Walking a minibinder across the surface of a Streptomyces ATP-binding protein

The target is an ATP-binding protein from Streptomyces, and the sequence used here may be only one domain of it: MDTAIASTARPRTVHHLLPSGPRAAGEARRSAARTLALHPVRCPQETACDILLIASELATNAVRHALPPYALTISLDRGRAGICVSDGSLSLPRRGDGHGPDATRGRGLQIVRALGADLFVSRSPRGKQVIAVITWRDP
The binder is a 65-residue minibinder built from three helices, and it starts as: MTEEERFREEVRVNIFMNGPEAELEQLEAELASSGVSEEWREIIREVIEELRTLVEEEARRRLGL

Structure prediction before any mutation:
Amino acid sequence: MDTAIASTARPRTVHHLLPSGPRAAGEARRSAARTLALHPVRCPQETACDILLIASELATNAVRHALPPYALTISLDRGRAGICVSDGSLSLPRRGDGHGPDATRGRGLQIVRALGADLFVSRSPRGKQVIAVITWRDP
Amino acid sequence: MTEEERFREEVRVNIFMNGPEAELEQLEAELASSGVSEEWREIIREVIEELRTLVEEEARRRLGL
């Protein structure tokens, strides 16, 4: 299997399906906490808390504005993390779903930016991905 | 989510986290590995091709980031 070789050379990545509705945020937070506990990434406690909050806010945004299925992907590397929530929304944003009034003025995405994360939106044949990248100084 | 779908999402996240050239280097190293099945070699080649295309599209859209 090539996954073990890739894991040696690649950032550690964890995937988790998220439920619809209000439980999604809690599941995202718990998955992020487990990911950080299992992978010895050297980050400040404040940064770890920020990662959990980002996962929660991205999950909330997805279930409020997008179609299932929802999934969380967290990738950890030295000095940076990628937190991605994907959904099944295939339609083009008519109101700017990534930057529209409801999506960009939501407290969740404003909070993510305020924590210092860069936000990206990507599309694939399966749907939409909202990706937050947070960096910190590697101690 | 299938294993292939997980892998493709991992690549996408890593592109934004570390940049496309770093991810391409990792994928090429994995492809050169002797432990990779024929099925997975084809998947990795497809992802490499898609990544090269994405790099070209991103270069055209870059506005000085």
């Amino acid at each position: 299997m090539d996954t073990a070789i890739a894991s040696t050379a690649r950032p550690r990545t964890v995937h988790h399906l998220l439920p619809s509705g209000p439980r999604a945020a809690g599941e995202a937070r718990r998955s992020a906490a487990r990911t950080l506990a299992l992978h010895p990434v050297r980050c400040p406690q404040e940064t770890a808390c920020d990662i959990l909050l980002i996962a929660s806010e991205l999950a909330t945004n997805a279930v409020r504005h997008a179609l299932p299925p929802y999934a969380l992907t967290i990738s950890l590397d030295r000095g940076r993390a990628g937190i991605c929530v994907s959904d099944g929304s295939l339609s083009l944003p008519r109101r700017g779903d990534g930057h529209g009034p409801d999506a960009t003025r939501g407290r969740g995405l404003q909070i993510v930016r305020a924590l210092g994360a860069d936000l990206f939106v990507s599309r694939s044949p399966r749907g939409k991905q909202v990706i937050a990248v947070i960096t910190w100084r590697d101690p | 989510m299938t294993e292939e779908e997980r892998f493709r999402e991992e690549v996408r996240v890593n592109i934004f986290m570390n940049g496309p050239e770093a991810e391409l280097e990792q994928l090429e190293a994995e492809l050169a590995s002797s432990g990779v099945s024929e099925e997975w070699r084809e998947i990795i080649r497809e992802v490499i091709e898609e990544l090269r295309t994405l790099v070209e599209e991103e270069a055209r859209r870059r506005l000085g980031l």

Everything below is computed, not measured: the structures are modelled, and each verdict on binding is a prediction read from how a model rates the interface. Whether any of these designs binds in reality is unknown.

The site on the target is mostly strand surface with loops at its edges. It offers greasy surface (L17, A71, A81, G82, C84, F120, I131, V133), small polar residues (T13, T73, S75, S86, S122, Q129) and charged residues, notably R10 and R126, with R80 and D77 close together in sequence. Helix 1 of the binder does most of the work. Its V13, F16 and M17 cover greasy surface, while E5 pairs with R126 and E10 pairs with R10. Helix 2 adds E23 and Q26, both at R10. Each design below changes one or two binder residues of the best sequence so far, called the parent sequence.

The first design carries the mutation R12Y. In the parent sequence, R12 sits on helix 1, where it hydrogen-bonds to the target's Q129 and rests against it. R12Y is evaluated for its effect on binding to the target, and the predicted call is unfavorable. The model does not settle on a placement for Y12, so its contacts cannot be read. A likely reason is that a bulky aromatic ring is a poor stand-in for a flexible, strongly polar side chain beside Q129. R12 stays.

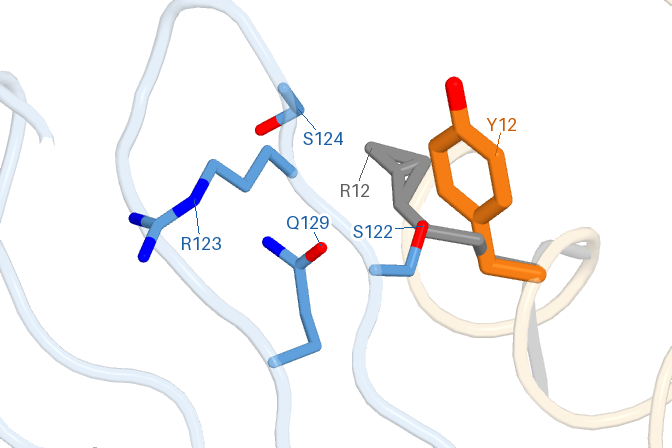
R12Y on the binder, with the old side chain in gray, the new one in orange and target residues S122, R123, S124 and Q129 in blue. Dashes in these pictures mark polar contacts in a single prediction; only those that persist from model to model count as bonds in the text.

The next design combines F16L/I44M. F16, on helix 1, packs against the target's F120, S122 and I131; I44, on helix 3, has no steady contact with the target. Against the parent sequence, F16L/I44M likely loses on binding. Neither new side chain is placed with confidence. Since only F16 touches the target, it is the natural suspect, but the pair was tried together and the contacts do not settle the matter. The parent sequence is unchanged.

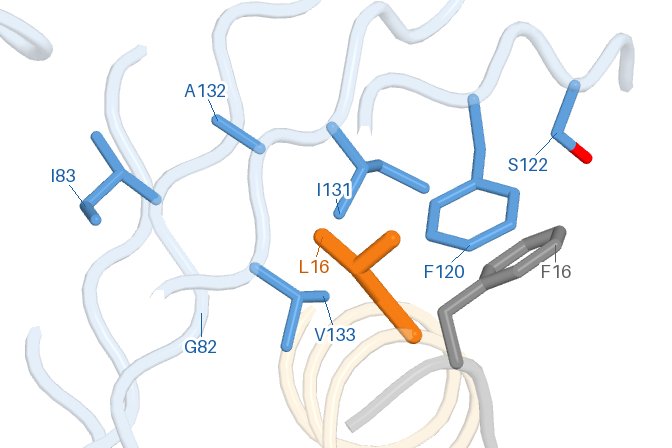
F16L laid onto the earlier design's pose, near target residues G82, I83, F120, S122, I131, A132 and V133.

N18S comes next. N18 lies at the end of helix 1 and hydrogen-bonds to the target's D77. The binder with N18S is predicted to be a comparable hit to the parent sequence. S18 makes only slight contact with P11, D77 and R80, and the hydrogen bond is no longer seen. Perhaps a single polar contact between uncharged N18 and D77 contributes little here. With no predicted gain, N18 is kept.

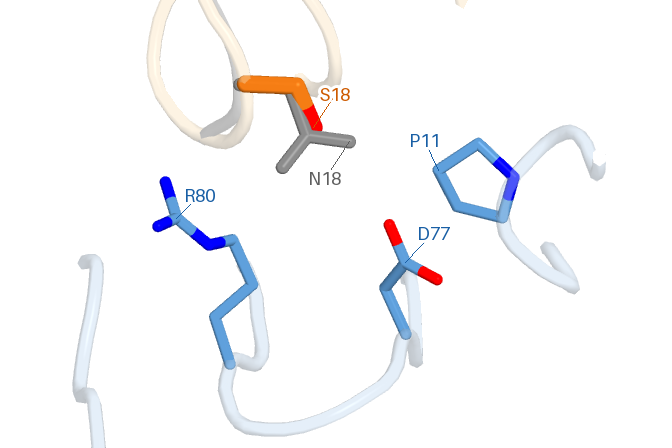
N18S on the binder, with target residues P11, D77 and R80.

In the following design the mutation is M1D. M1 sits in the loop ahead of helix 1 and has no steady contact with the target. M1D is evaluated for its effect on binding to the target, and the predicted call is neutral. D1 does find new partners: it hydrogen-bonds to H15 and packs against H15 and L17. One plausible reading is that the polar contact is offset by the cost of holding a charged group beside greasy L17. M1 remains in the parent sequence.

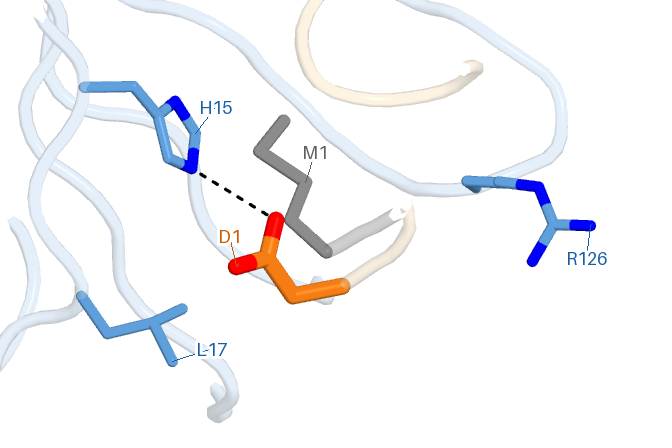
M1D on the binder, with target residues H15, L17 and R126.

V13T/F16Y changes two helix 1 residues at once. V13 packs against the target's T73, G82 and C84, and F16 against F120, S122 and I131. Against the parent sequence, V13T/F16Y likely loses on binding, and by a wide margin. The model gives no trustworthy position for either T13 or Y16. Both mutations add a hydroxyl where the old side chain was purely greasy, which may cost burial, though this pair cannot say which change matters more. Neither is carried forward.

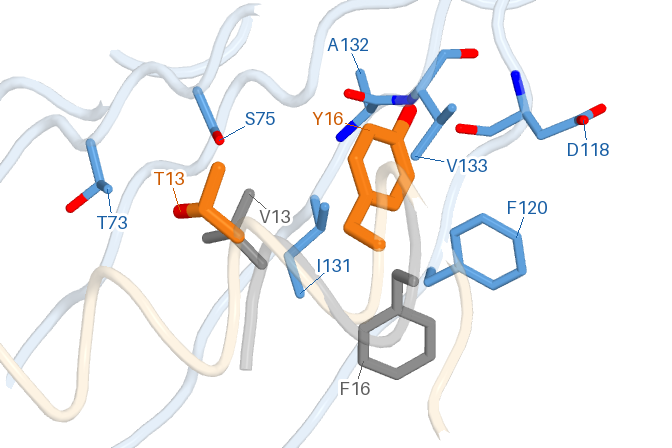
V13T and F16Y laid onto the earlier design's pose, near target residues T73, S75, D118, F120, I131, A132 and V133.

M17L alters a residue near the end of helix 1. M17 packs against the target's P11, S75, R80 and A81, and its backbone hydrogen-bonds to R80. The binder with M17L is predicted to be a weaker hit than the parent sequence. L17 of the binder has no reliable placement, so the lost contacts cannot be itemized. Leucine is just as greasy but shorter and branched, so it may not fill the space that methionine's long, flexible chain does. M17 stays.

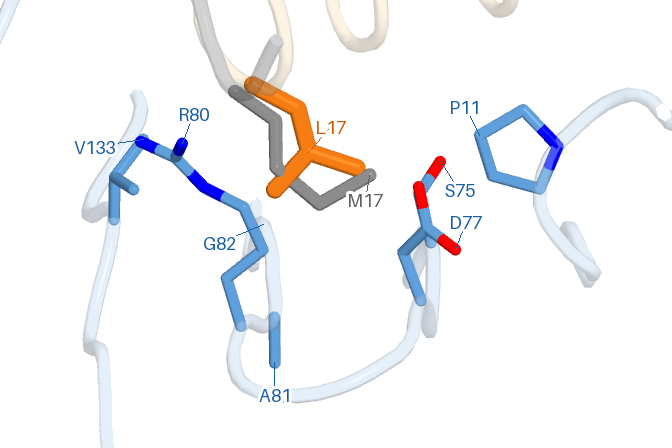
M17L on the binder, with target residues P11, S75, D77, R80, A81, G82 and V133.

The next design pairs M1Y/R6K. M1 still has no steady contact with the target, while R6, on helix 1, packs against H15 and hydrogen-bonds to it through its backbone. M1Y/R6K is evaluated for its effect on binding to the target, and the predicted call is favorable. Y1 now packs against L17, A71 and R126 and hydrogen-bonds to S86, while K6 keeps both of the contacts that R6 had. Tyrosine, aromatic but with a polar hydroxyl, suits a patch that mixes greasy and polar groups. The new contacts all belong to Y1, but the two mutations were not tested apart. Both enter the parent sequence.

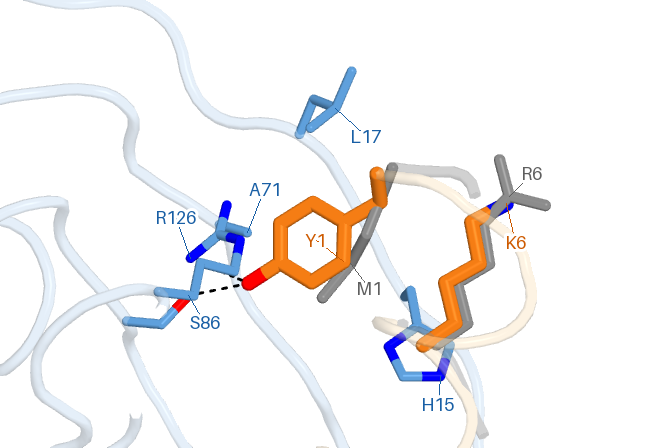
M1Y and R6K on the binder, with target residues H15, L17, A71, S86 and R126.

V13S/M17W returns to helix 1. V13 packs against the target's T73, G82 and C84; M17 packs against P11, S75, R80, A81 and V133, with its backbone hydrogen-bonded to R80. Against the parent sequence, V13S/M17W likely loses on binding, again by a large margin. Neither S13 nor W17 is placed confidently. Serine is smaller and more polar than valine, and tryptophan much bulkier than methionine, so both changes could disturb the packing; the pair does not divide the blame. The parent sequence keeps V13 and M17.

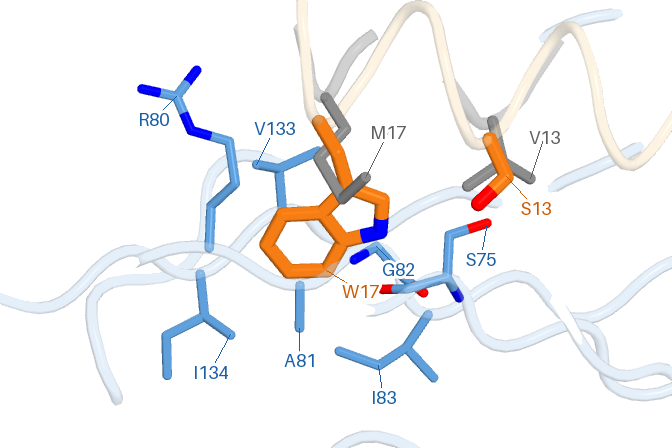
V13S and M17W laid onto the earlier design's pose, near target residues S75, R80, A81, G82, I83, V133 and I134.

E10Y is a single mutation on helix 1. E10 forms a salt bridge with the target's R10 and packs against T13. The binder with E10Y is predicted to be a much weaker hit than the parent sequence. The model finds no dependable position for Y10. The simplest inference concerns charge: tyrosine is neutral and cannot form a salt bridge with R10. E10 is retained.

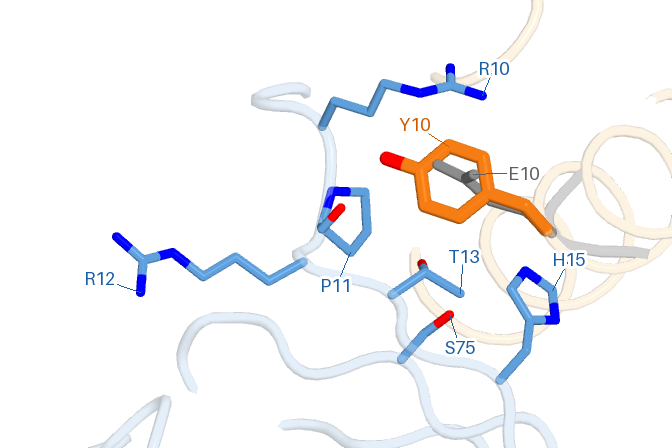
E10Y laid onto the earlier design's pose, near target residues R10, P11, R12, T13, H15 and S75.

One position back on the same helix, the next design has E9I. E9 hydrogen-bonds to the target's T73 and S86 and packs against T73. E9I is evaluated for its effect on binding to the target, and the predicted call is favorable. I9 packs against T73 and Q129 instead. Nearby, Y1 shifts: it hydrogen-bonds to the backbone of P69 and packs against P69 and S86, giving up its hydrogen bond to S86 and its packing on R126. R12 also stops packing against Q129. A likely reason for the gain is that a greasy side chain avoids the cost of burying glutamate's charge where no target residue of opposite charge contacts it. E9I joins the parent sequence.

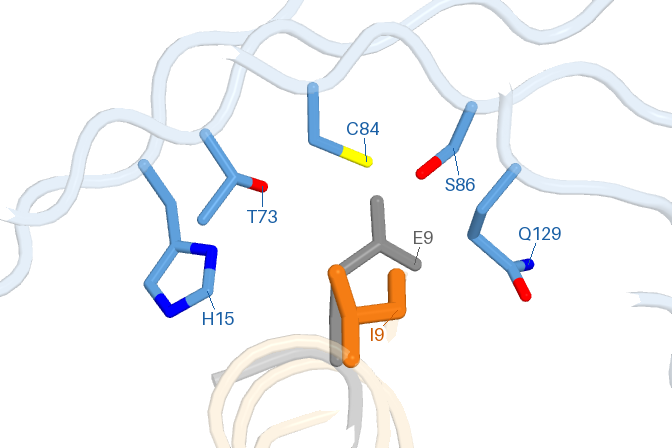
E9I on the binder, with target residues H15, T73, C84, S86 and Q129.

E30Q/S37H moves away from helix 1. E30, on helix 2, makes only light contact with the target's R10, and S37, in the loop before helix 3, makes none that lasts. Against the parent sequence, E30Q/S37H likely ties on binding. Q30 touches R10 as lightly as E30 did, and H37 still has no steady partner. With the contacts unchanged, a tie is unsurprising. Neither mutation is adopted.

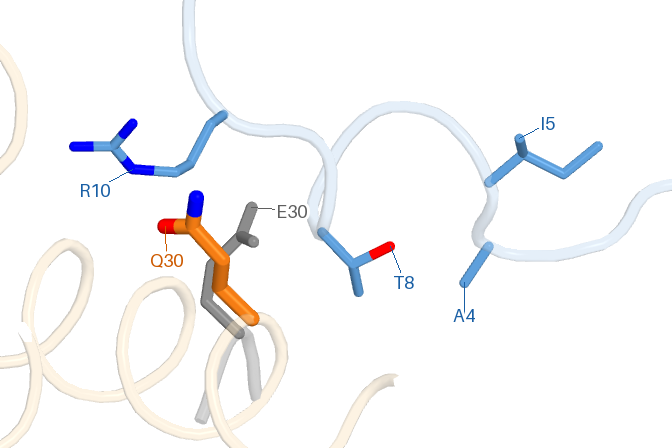
E30Q on the binder, with target residues A4, I5, T8 and R10.

E23F/E30R stays on helix 2. E23 forms a salt bridge with the target's R10, and E30 brushes the same residue. The binder with E23F/E30R is predicted to be a weaker hit than the parent sequence. F23 and R30 both lack steady contact with the target. Elsewhere, E10 no longer packs against R10, N14 loses its hydrogen bond to S75, and Q26 no longer packs against A9. Placing a positive charge near positive R10 could cause repulsion, but the loss of E23 is mixed in with it. Both glutamates stay.

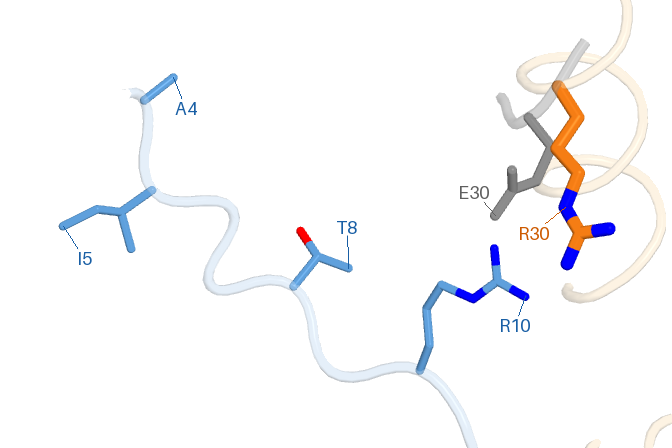
E30R on the binder, with target residues A4, I5, T8 and R10.

E3Y/E10W pairs two helix 1 mutations. E3 has no steady contact with the target, while E10 packs against R10 and T13 and holds its salt bridge with R10. E3Y/E10W is evaluated for its effect on binding to the target, and the predicted call is strongly unfavorable. Neither Y3 nor W10 has a confident placement. As with E10Y, an aromatic residue at position 10 removes the negative charge facing R10, which may explain much of the loss, although E3Y could contribute. The parent sequence is unchanged.

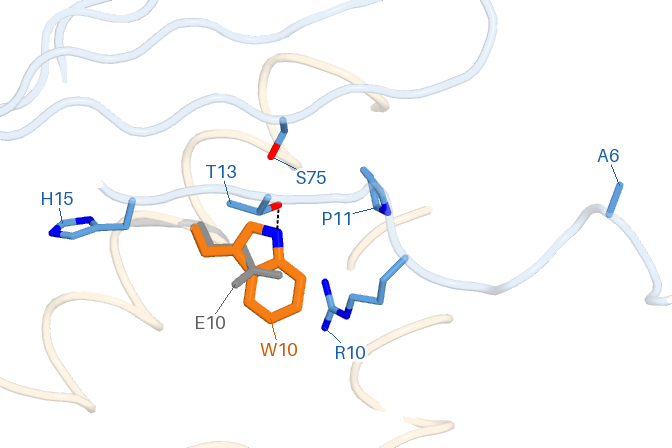
E10W on the binder, with target residues A6, R10, P11, T13, H15 and S75.

V13Y tests position 13 alone. In the current parent sequence, V13 packs against the target's G82, C84 and I131. Against the parent sequence, V13Y likely loses on binding, and heavily. Y13 cannot be placed reliably. Tyrosine is far larger than valine, so it probably does not fit the space valine occupies. V13 is kept.

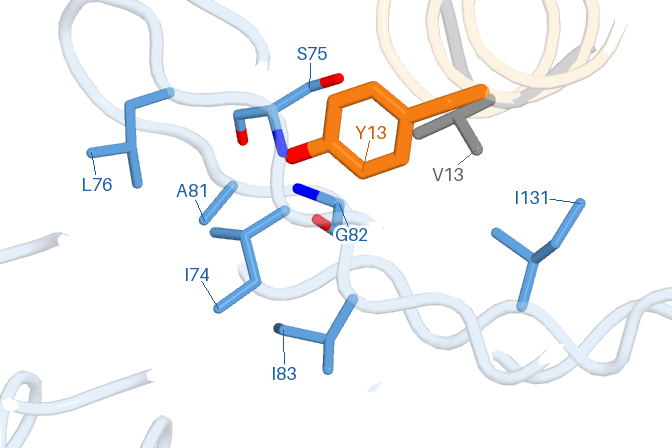
V13Y laid onto the earlier design's pose, near target residues I74, S75, L76, A81, G82, I83 and I131.

E30Q now appears without a partner. E30 still makes light contact with the target's R10. The binder with E30Q is predicted to be a comparable hit to the parent sequence. Q30 touches R10 just as lightly, which suggests that the charge at position 30 matters little in this background. E30 remains.

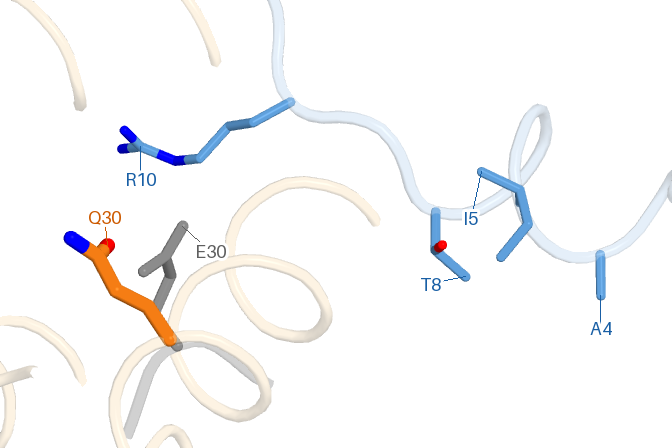
E30Q as a lone mutation on the binder, with target residues A4, I5, T8 and R10.

F16Y/E30Q adds a second change to that one. F16 packs against the target's F120 and I131; E30 brushes R10. F16Y/E30Q is evaluated for its effect on binding to the target, and the predicted call is neutral. Y16 packs against the same F120 and I131, and Q30 keeps its light touch on R10. Tyrosine retains the aromatic ring, which may be why the packing survives. It also suggests that F16Y need not be the main cause of the heavy predicted loss seen earlier with V13T, though the backgrounds differ. Neither mutation is carried forward.

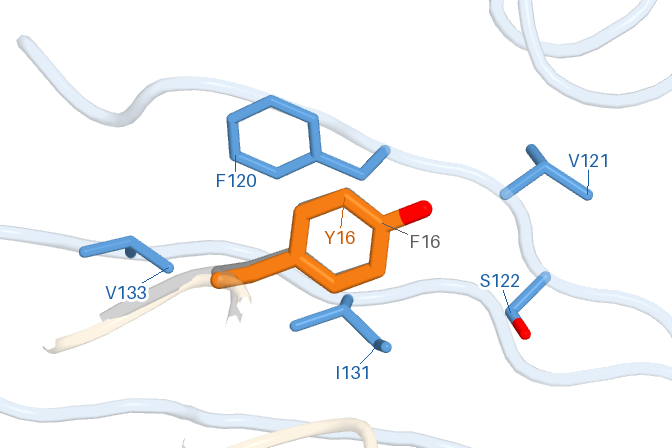
F16Y on the binder, with target residues F120, V121, S122, I131 and V133.

E10D keeps the charge at position 10 but shortens the side chain. E10 packs against the target's R10 and T13 and forms the salt bridge with R10. Against the parent sequence, E10D likely loses on binding. D10 packs against T13 and H15 and hydrogen-bonds to H15, but its contacts with R10 are gone. I9 also comes to pack against H15, and M17 no longer packs against P11. Aspartate is one carbon shorter, so it probably falls short of R10. E10 stays.

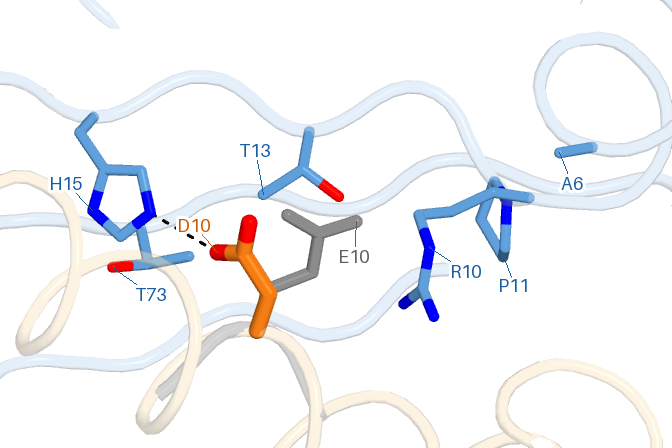
E10D on the binder, with target residues A6, R10, P11, T13, H15 and T73.

E3L/F16L revisits leucine at position 16. E3 has no steady contact with the target, and F16 packs against F120 and I131. The binder with E3L/F16L is predicted to be a comparable hit to the parent sequence. L3 still has no steady contact, while L16 packs against the same two residues as F16. Leucine is greasy too, and that may be enough here. The earlier loss with F16L came in a different background and alongside I44M, so the two results need not conflict. The parent sequence stands.

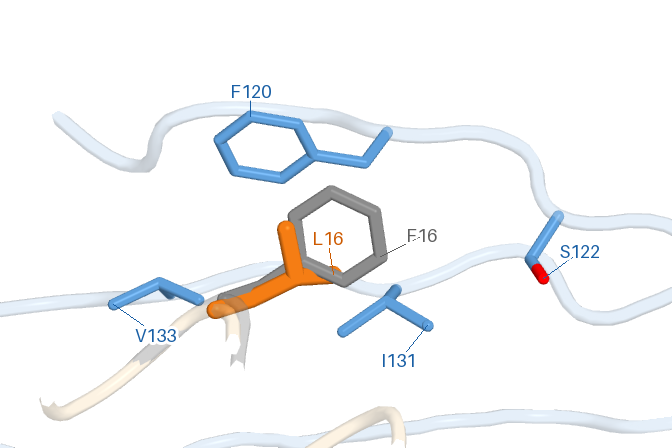
F16L on the binder, with target residues F120, S122, I131 and V133.

R12Q/E23L joins helix 1 and helix 2. R12 hydrogen-bonds to the target's Q129, and E23 forms a salt bridge with R10. R12Q/E23L is evaluated for its effect on binding to the target, and the predicted call is favorable. Q12 now packs against S122, and L23 packs against R10. Y1 regains packing on R126, and Q26 hydrogen-bonds to the backbone of A9; in exchange, E10 loses its packing on R10 and N14 its hydrogen bond to S75. Since E10 still pairs with R10, the second glutamate may be dispensable, leaving leucine free to pack along arginine's carbon chain. The pair does not show how much each mutation contributes. Both are adopted.

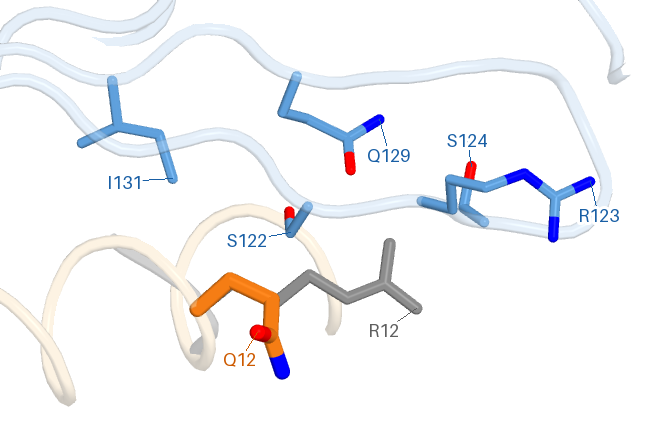
R12Q on the binder, with target residues S122, R123, S124, Q129 and I131.

That completes the series. The best predicted design carries M1Y/R6K/E9I/R12Q/E23L and is expected to bind far better than the starting sequence: YTEEEKFRIEVQVNIFMNGPEALLEQLEAELASSGVSEEWREIIREVIEELRTLVEEEARRRLGL

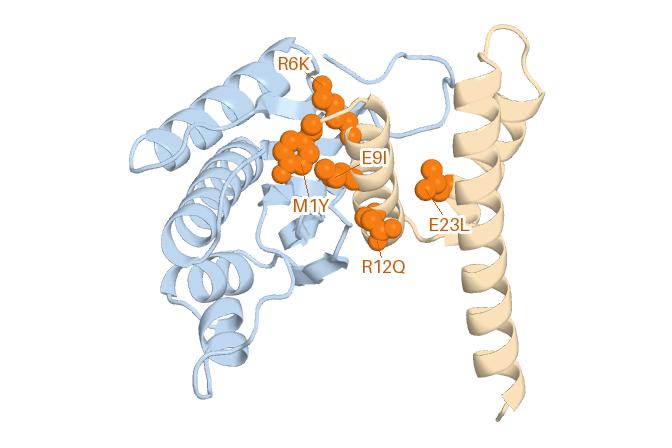
The whole complex, with the target in pale blue, the binder in pale orange and the side chains that differ from the start as orange spheres.

What does this target want from a binder? The predictions favor a helix that lays a compact greasy face on the strands. Position 13 is the strictest part of it. Valine packs against G82, C84 and I131, and every replacement tried comes with a large predicted loss; tyrosine does so alone, threonine and serine only in pairs. Position 17 favors methionine: leucine alone is predicted to be worse, and tryptophan appears only in a heavily losing pair. Position 16 needs a greasy or aromatic side chain against F120 and I131. It is more forgiving in the improved background, where tyrosine and leucine each sit in a pair that ties.

R10 on the target calls for a glutamate at position 10. Aspartate loses contact with it and tyrosine removes the charge; both are predicted to be worse, as is the pair containing tryptophan. Around that salt bridge, helix 2 has more freedom. Leucine at position 23 belongs to a favorable pair, and glutamine at position 30 ties with glutamate. Phenylalanine at 23 with arginine at 30 is predicted to lose, so extra positive charge near R10 is best avoided, though that pair does not isolate the cause.

Along the rest of the site, isoleucine at position 9 is the one gain shown by a single mutation, favoring a greasy contact with T73 and Q129 over a buried charge. Tyrosine at position 1 is promising, reaching L17, P69, A71, S86 and R126, but it was tested only together with R6K. At position 12, tyrosine is predicted to hurt, while glutamine is acceptable within a winning pair. Position 18 tolerates either asparagine or serine. Overall, the predictions favor keeping V13, M17 and E10 fixed and looking for gains around them.